# Antibody Fv variants against a bacterial thioredoxin

The target, bacterial thioredoxin: MNHVQTIEAINEMKEQNDLSLLYISRTQCSVCHALLPQVEELLEEKYPSVAAVHVNADELPEIAGEYSIFTVPVMIVFAEGKEMFRKARFVPMEEFDQQLGKLKEAMEA

The starting Fv, with heavy (HC) and light (LC) chains each numbered sequentially: VH: QITLKESGPTLVKPTQTLTLTCTFSGFSLSETLVWVSWIRQPPGKALEWLASIYNEDSAPYNPSLKSRLTVTKDTSKNQVVLTMTNMDPVDTATYYCARLRFGSFDYWGQGTLVTVSS VL: DIQMTQSPSSLSTSVGDRVTITCRASQDIDEDLAWYQQKPGKAPKLLIYDADELESGVASRFSGSGSGTDFTFTISSLQPEDVATYFCQQSIYSSITFGQGTKLEIK

Modelled complex:
């Protein structure tokens, strides 16, 4: 998952891809570090067409104001640049897979 | 030492605009994922979140009250200002400012009771 | 908007008893849930964050559990100083909502 440090890079991903994912973390966040590889594995195995970027809020503090982030980790899924849903903290991969799969299917219809 | 304190009028008349100031110390809005928020509580009733503000000008608002609310900041004075228009007797409540950090309100002001009455 | 529903609305029990309060979210909020204690005339005090994490300086008799939509707050052995109203709160989306509160009294 590409690590980006600007709002422009996030906007570029959202505009250039049908489905995209923004993963927001902090440096001192053990949950963030544990969740990220699970998300990466799911995307590689089942959703290779979903573009994804990782932002560290300590490196880009304005991310919190831009996306109303009150806690970390947060994943935000966009369809055609528009936020569709978000998940925070301990995200069960089965639940995330179900939501992402439903969205992908809806976009293909 | 982290503190927050609400100040402003304790009595307003119906239709008037309420302006409250939160003065805080011991932390900065430039800290990552740290917000100052306004919450109110009518006597004997539930807490109701009004708005939060971060280091940027964008601020999320309670959608049911958004048209009546404005939150601004003056970071040089460590102040956040709430403005609420068209006050009504149902808006009588204790108004709190609180620090929102990592999704939870860890420090609260003592609150100020605002009564809306003719 | 996410609705937070607490049960029971009031509870009267004895010192030393185990107290259980529940909070239900109208939709999945993962583990983004906090519990607060509020005594009459005072501001709320944070007890538990992230559903099950005890805030620093809070007594170990307080605990929380749950994820998704169903959450539980427990006092393992009620003390006289625990007489208060307890609230849950979520902040996963761009709005923040509180439960209606549970008033706890001692018989």
């Amino acid at each position: 998952m590409n690590h980006v440090q600007t709002i422009e890079a996030i906007n570029e991903m959202k505009e250039q891809n049908d489905l995209s994912l923004l993963y927001i973390s902090r440096t001192q966040c053990s949950v963030c570090h544990a969740l990220l590889p699970q998300v990466e594995e799911l995307l590689e195995e089942k959703y290779p067409s979903v573009a994804a970027v990782h932002v560290n809020a300590d490196e880009l503090p304005e991310i919190a104001g831009e996306y109303s982030i009150f806690t970390v980790p947060v994943m935000i899924v966009f369809a055609e640049g528009k936020e569709m849903f978000r998940k925070a903290r301990f995200v069960p991969m089965e639940e995330f897979d179900q939501q992402l799969g439903k969205l992908k299917e809806a976009m293909e219809a | 030492q982290i503190t927050l304190k609400e100040s402003g009028p304790t009595l307003v008349k119906p239709t008037q605009t309420l302006t409250l100031t939160c003065t805080f110390s011991g932390f900065s809005l430039s800290e990552t994922l740290v917000w100052v928020s306004w919450i109110r509580q009518p006597p004997g009733k539930a807490l109701e979140w009004l708005a939060s503000i971060y280091n940027e000008d964008s601020a999320p608002y309670n959608p049911s009250l958004k048209s009546r609310l404005t939150v601004t900041k003056d970071t040089s004075k460590n102040q956040v200002v709430l403005t609420m228009t068209n006050m009504d007797p149902v808006d009588t409540a204790t108004y709190y400012c609180a620090r929102l950090r990592f999704g939870s309100f860890d420090y609260w002001g003592q609150g100020t009771l605002v009564t809306v009455s003719s | 908007d996410i609705q937070m529903t607490q049960s029971p609305s009031s509870l009267s029990t004895s010192v030393g008893d185990r107290v259980t309060i529940t909070c239900r979210a109208s939709q999945d909020i993962d583990e983004d849930l906090a519990w607060y204690q509020q005594k009459p005339g005072k501001a709320p005090k944070l007890l538990i964050y992230d559903a099950d994490e005890l805030e620093s300086g809070v007594a170990s008799r307080f605990s929380g559990s749950g994820s998704g939509t169903d959450f539980t707050f427990t006092i393992s052995s009620l003390q006289p100083e625990d007489v208060a109203t307890y609230f849950c709160q979520q902040s996963i989306y761009s709005s923040i909502t509180f439960g209606q509160g549970t008033k706890l009294e001692i018989k």

Every structure and binding outcome here comes from computational prediction, and none has been measured.

1. What happens with HC Tyr54Leu, in CDR-H2? Computed binding goes down relative to the start. The tyrosine lies against target Pro61, Ala64 and Gly65 and hydrogen bonds to the Pro61 backbone. With leucine, no reliable pose emerges, which suggests that this helical patch needs the flat ring, the hydroxyl or both.

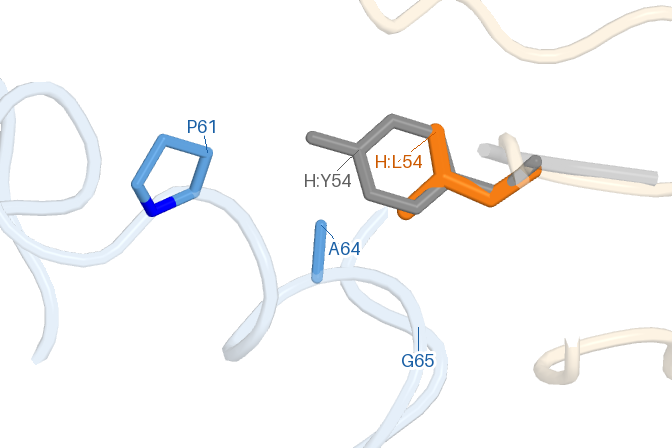
HC Tyr54Leu overlaid on the earlier pose, with the old side chain gray, the new one orange, and target Pro61, Ala64 and Gly65 blue. Here and below, any dashes link polar atoms that lie close in one sampled model; a bond that most other predictions lack is treated as absent in the text.

2. How does HC Gly103Thr fare in CDR-H3? It ranks far worse. The glycine forms a main-chain hydrogen bond with the backbone of target Phe70, whereas the mutant cannot be placed with confidence. Backbones must come close to pair this way, probably leaving no room for a branched side chain.

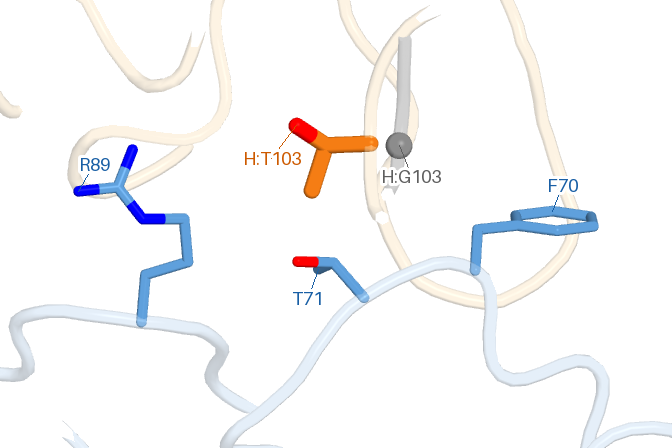
HC Gly103Thr overlaid on the earlier pose, beside target Phe70, Thr71 and Arg89.

3. What about an aromatic ring in the same loop, HC Leu100Tyr? This is far inferior by the score. Leucine rests against target Phe70, and with tyrosine the docking becomes uncertain. Two rings can stack well, but the larger, polar-tipped side chain may not fit this space.

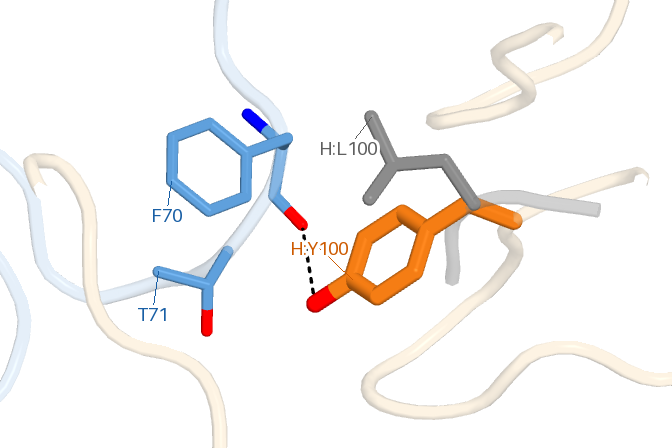
HC Leu100Tyr with target Phe70 and Thr71.

4. What does removing a CDR-L1 charge with LC Asp30Ser do? Computed binding goes up, and this mutant becomes the running best. Aspartate makes a salt bridge with target Lys87 and a hydrogen bond to the Ala88 backbone. Serine gives up the bridge, keeps the hydrogen bond and settles against Ala88. A small neutral group is cheaper to strip of water, which may outweigh the lost ion pair.

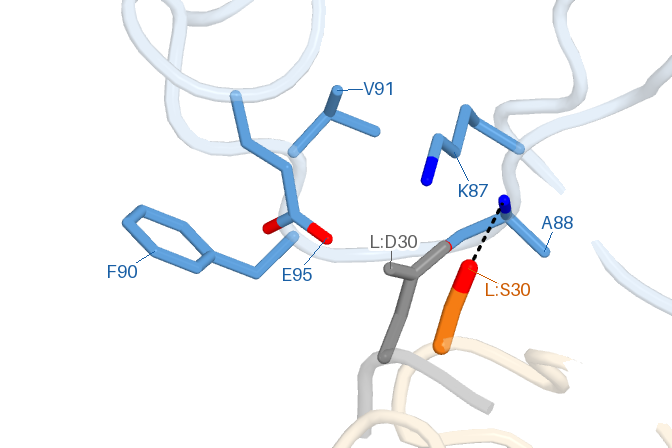
LC Asp30Ser with target Lys87, Ala88, Phe90 and Glu95.

5. Where does HC Thr32Ala, in CDR-H1, stand? It ranks worse than the running best. Threonine touches target Arg26, Ala57 and Asp58 and hydrogen bonds to Asp58, while alanine reaches only Arg26. Shedding the hydroxyl and a methyl group likely leaves too little to engage this target loop.

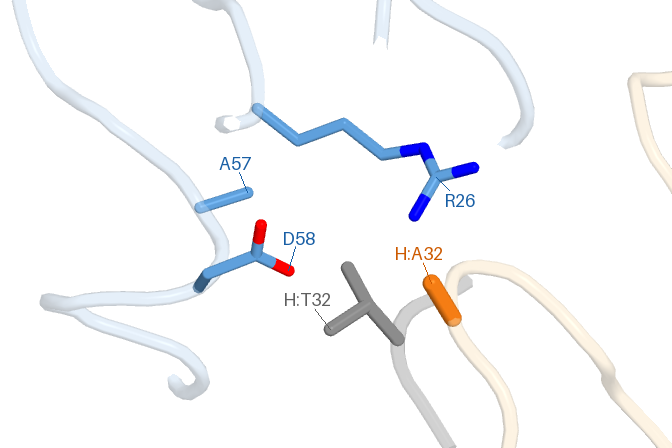
HC Thr32Ala with target Arg26, Ala57 and Asp58.

6. What follows from LC Ser91Lys in CDR-L3? Computed binding goes down sharply. The serine sits against target Phe70, and the lysine mutant has no dependable pose. A long, charged side chain is presumably hard to house beside a nonpolar ring already surrounded by antibody residues.

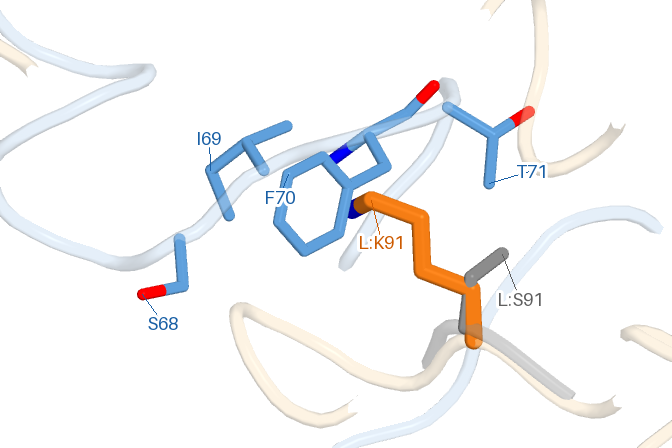
LC Ser91Lys overlaid on the earlier pose, near target Ser68, Ile69, Phe70 and Thr71.

7. Does moving a branch point, as in LC Ile92Leu, make a difference? The ranking is about the same, so isoleucine stays. Both residues hydrogen bond through their backbone to target Arg86 and contact Arg86 and Ala88. Leucine loses touch with target Lys87, apparently at little cost in this design.

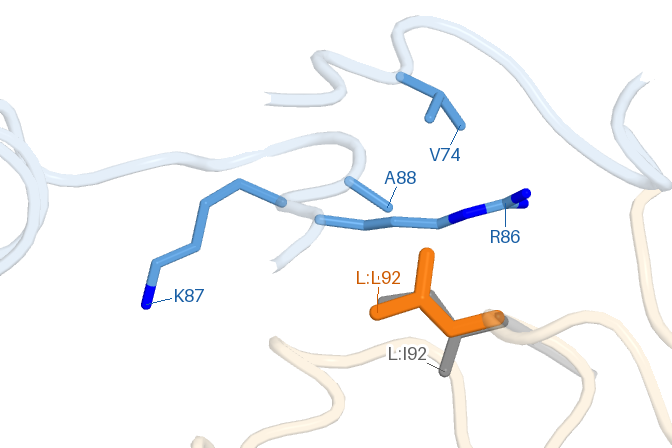
LC Ile92Leu with target Val74, Arg86, Lys87 and Ala88.

8. How does a small polar residue do in HC Leu100Ser? The substitution is computed to be strongly unfavorable. Leucine's contact with target Phe70 gives way to a complex with no trustworthy pose. Since tyrosine also fares badly, the position seems to call for a nonpolar side chain of intermediate size.

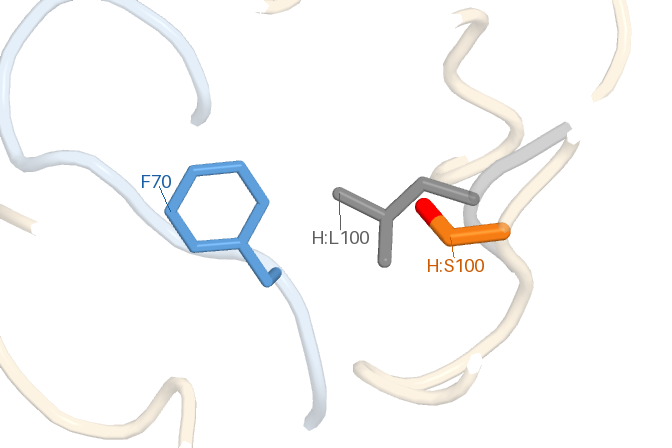
HC Leu100Ser beside target Phe70.

9. What is the effect of HC Glu56Ser in CDR-H2? It is superior by the score and joins LC Asp30Ser in the running best. Glutamate lies against target Pro61 and Glu62, bringing two negative charges together, whereas serine only grazes target Gly65. Relief of that repulsion probably explains the gain, which comes even though HC Thr32 loses its hydrogen bond to target Asp58.

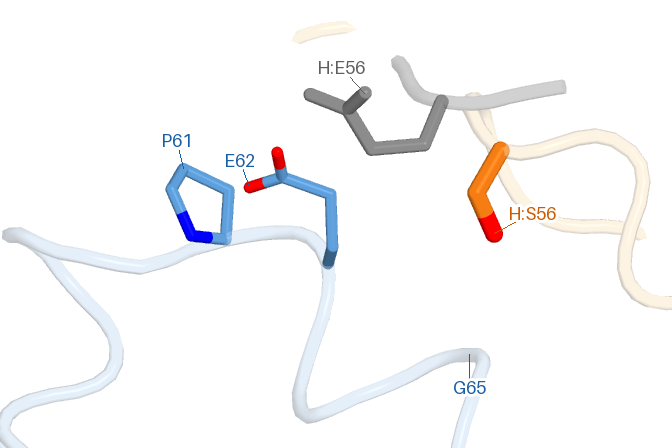
HC Glu56Ser with target Pro61, Glu62 and Gly65.

10. What if HC Thr32Arg brings in a positive charge? Computed binding goes down. In the running best, threonine contacts target Arg26 and Ala57. Arginine instead lies along target Asp58 and Pro61 and hydrogen bonds to the Asp58 backbone, without forming a salt bridge. Both alanine and arginine lose Ala57, so threonine's compact fit may be what counts.

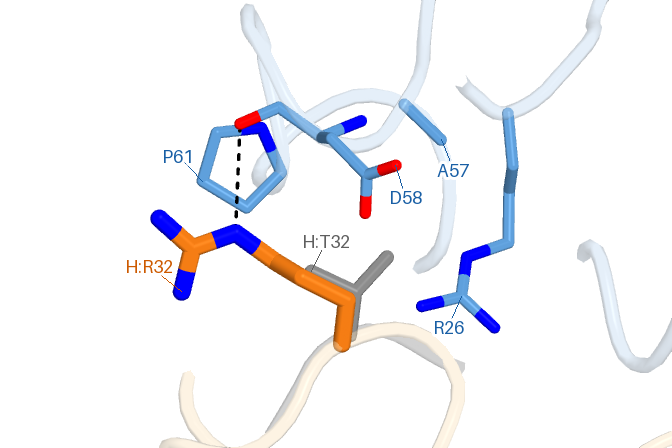
HC Thr32Arg with target Arg26, Ala57, Asp58 and Pro61.

11. What comes of shortening a CDR-L1 acid with LC Glu31Asp? The mutant ranks far better, and the substitution is carried forward. Glutamate simply leans on target Phe90; aspartate keeps that contact and adds a salt bridge to target Arg89, likely because the shorter chain positions its carboxylate better. Elsewhere, HC Trp35, Ser52 and Tyr54 gain contacts with target Ile69, Phe70 and Pro61, respectively, and these may contribute. In exchange, HC Leu33 leaves target Arg26, LC Asp28 loses its bridge to target Lys87, and LC Ser30 loses its hydrogen bond to target Ala88.

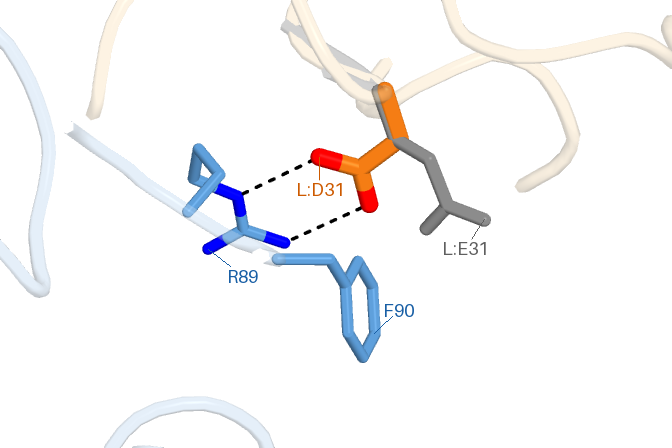
LC Glu31Asp with target Arg89 and Phe90, the previous binder overlaid on the new pose.

12. How does LC Ile96Phe, in CDR-L3, compare? By the score it is far inferior. Either side chain touches target Phe70, but with phenylalanine the contacts just gained by HC Trp35, Ser52 and Tyr54 disappear. The bulkier ring may nudge the target away from the heavy chain.

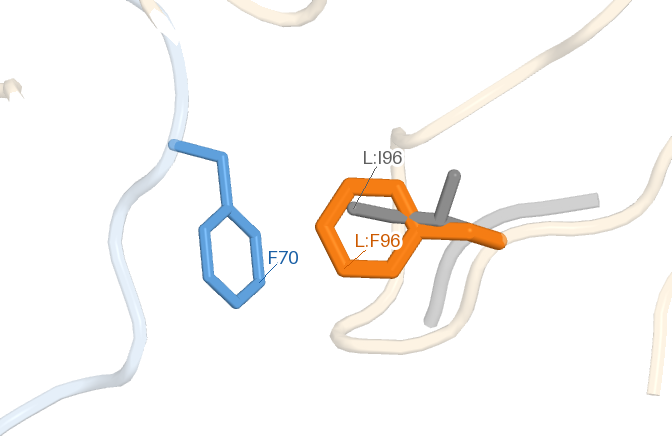
LC Ile96Phe beside target Phe70.

13. And a charge at that position, LC Ile96Arg? This ranks far worse too. Arginine loses target Phe70 and finds no lasting partner, and the same heavy-chain contacts vanish. New packing of LC Asp31 against target Arg89 and a hydrogen bond from LC Tyr93 to the target Arg86 backbone do not compensate. Together, the two mutants point to a need for a compact aliphatic residue.

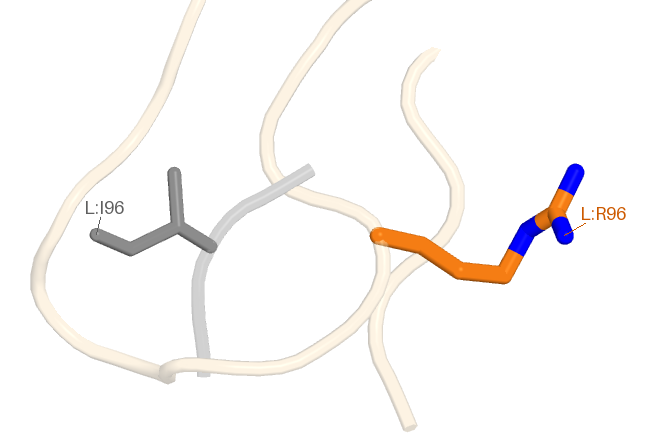
LC Ile96Arg, with the previous binder overlaid on the new pose and no target residue near enough to draw.

14. What does HC Leu33Tyr do in CDR-H1? Computed binding goes down steeply. Leucine nestles against target Ile69, Phe70 and Val72, a hydrophobic patch that matches its chemistry. Tyrosine meets target Arg26 and Ala57 instead, while HC Thr32 loses Ala57 and HC Trp35 loses its packing against target Ile69. The ring appears too large for leucine's place and seems to disturb its neighbors.

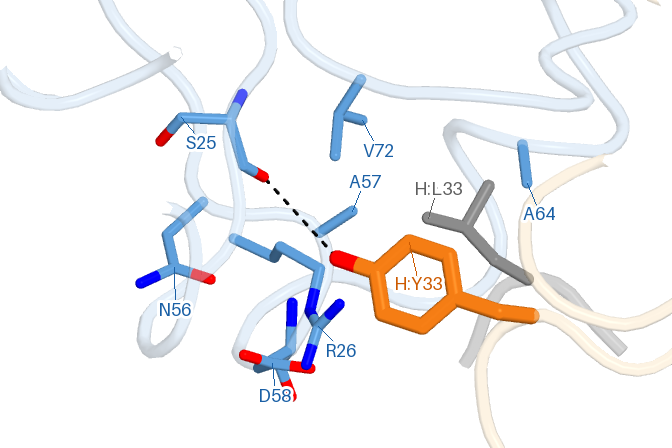
HC Leu33Tyr with target residues including Arg26, Ala57 and Val72.

15. Does the added methyl group of HC Ser30Thr matter? Computed binding is essentially unchanged, and serine is retained. Serine only brushes target Pro61, and threonine makes no consistent contact. This CDR-H1 position probably lies too near the rim for so small a change to register.

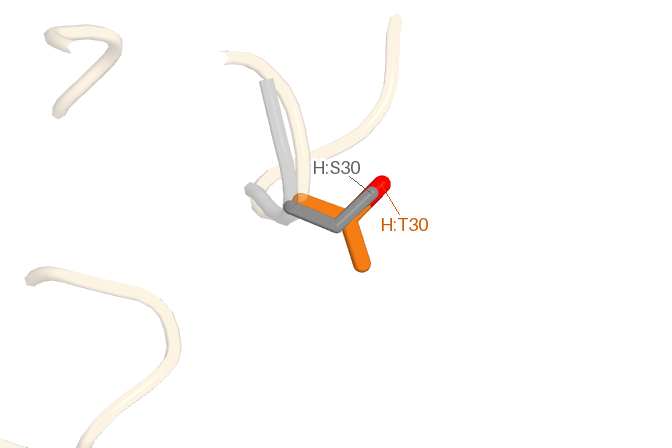
HC Ser30Thr, with no target residue near enough to draw.

16. How does LC Ile92Leu fare now that the running best includes HC Glu56Ser/LC Glu31Asp? This time it is computed to be unfavorable. Isoleucine here touches only target Ala88; leucine keeps that and adds packing and a backbone hydrogen bond with target Arg86. HC Thr32 and Leu33 also gain target Arg26, and HC Phe102 pairs its backbone with that of target Phe70. However, HC Trp35 loses packing against target Ser68 and Ile69, and HC Ser52 loses Phe70. Those central contacts may be worth more than the new ones, which could explain why a once neutral substitution now carries a cost.

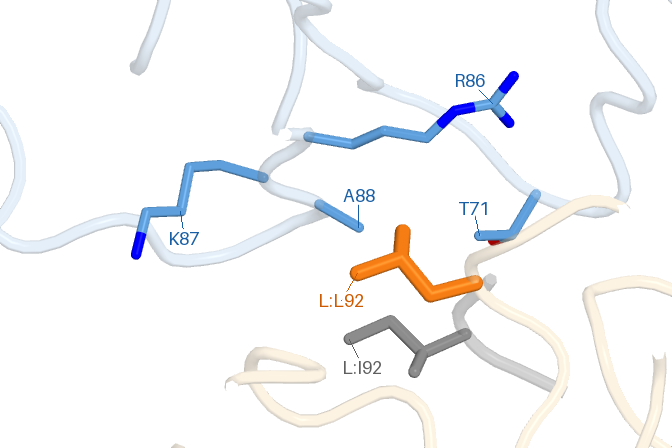
LC Ile92Leu with target Thr71, Arg86, Lys87 and Ala88.

The best design overall is HC Glu56Ser/LC Asp30Ser/LC Glu31Asp, which ranks far better than the start and has a confidently predicted interface: VH: QITLKESGPTLVKPTQTLTLTCTFSGFSLSETLVWVSWIRQPPGKALEWLASIYNSDSAPYNPSLKSRLTVTKDTSKNQVVLTMTNMDPVDTATYYCARLRFGSFDYWGQGTLVTVSS VL: DIQMTQSPSSLSTSVGDRVTITCRASQDISDDLAWYQQKPGKAPKLLIYDADELESGVASRFSGSGSGTDFTFTISSLQPEDVATYFCQQSIYSSITFGQGTKLEIK

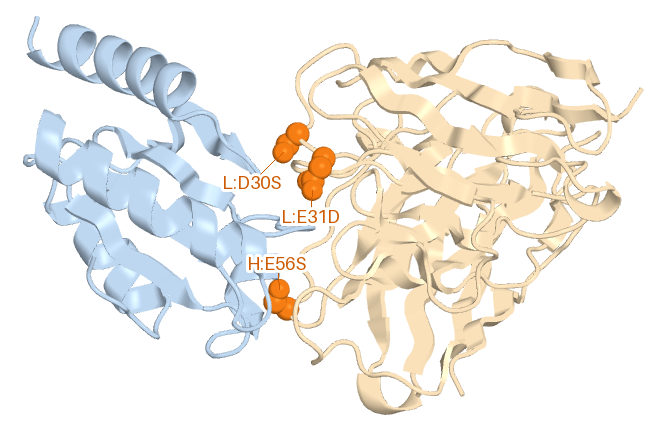
The whole final complex, with the target pale blue, the binder pale orange, and HC Ser56, LC Ser30 and LC Asp31 as orange spheres.

What, then, does this target want from a binder? The predictions favor a close fit around target Phe70 and its loop: medium-sized aliphatic side chains at HC Leu33, HC Leu100 and LC Ile96, a small residue at LC Ser91, and HC Gly103 for backbone pairing. HC Trp35 also covers this loop, although no mutant tests it.

Around that center, they favor HC Tyr54 against the target helix, compact HC Thr32 beside target Ala57, and neutral HC Ser56 in place of an acid facing target Glu62. On the light chain they favor small, neutral LC Ser30, LC Ile92 against target Ala88, and the short acid LC Asp31, which joins LC Asp50 in pairing with target Arg89. They disfavor added bulk or charge around Phe70, trading its leucine partner at HC position 100 for a small polar residue, and new contacts that come at the expense of central packing.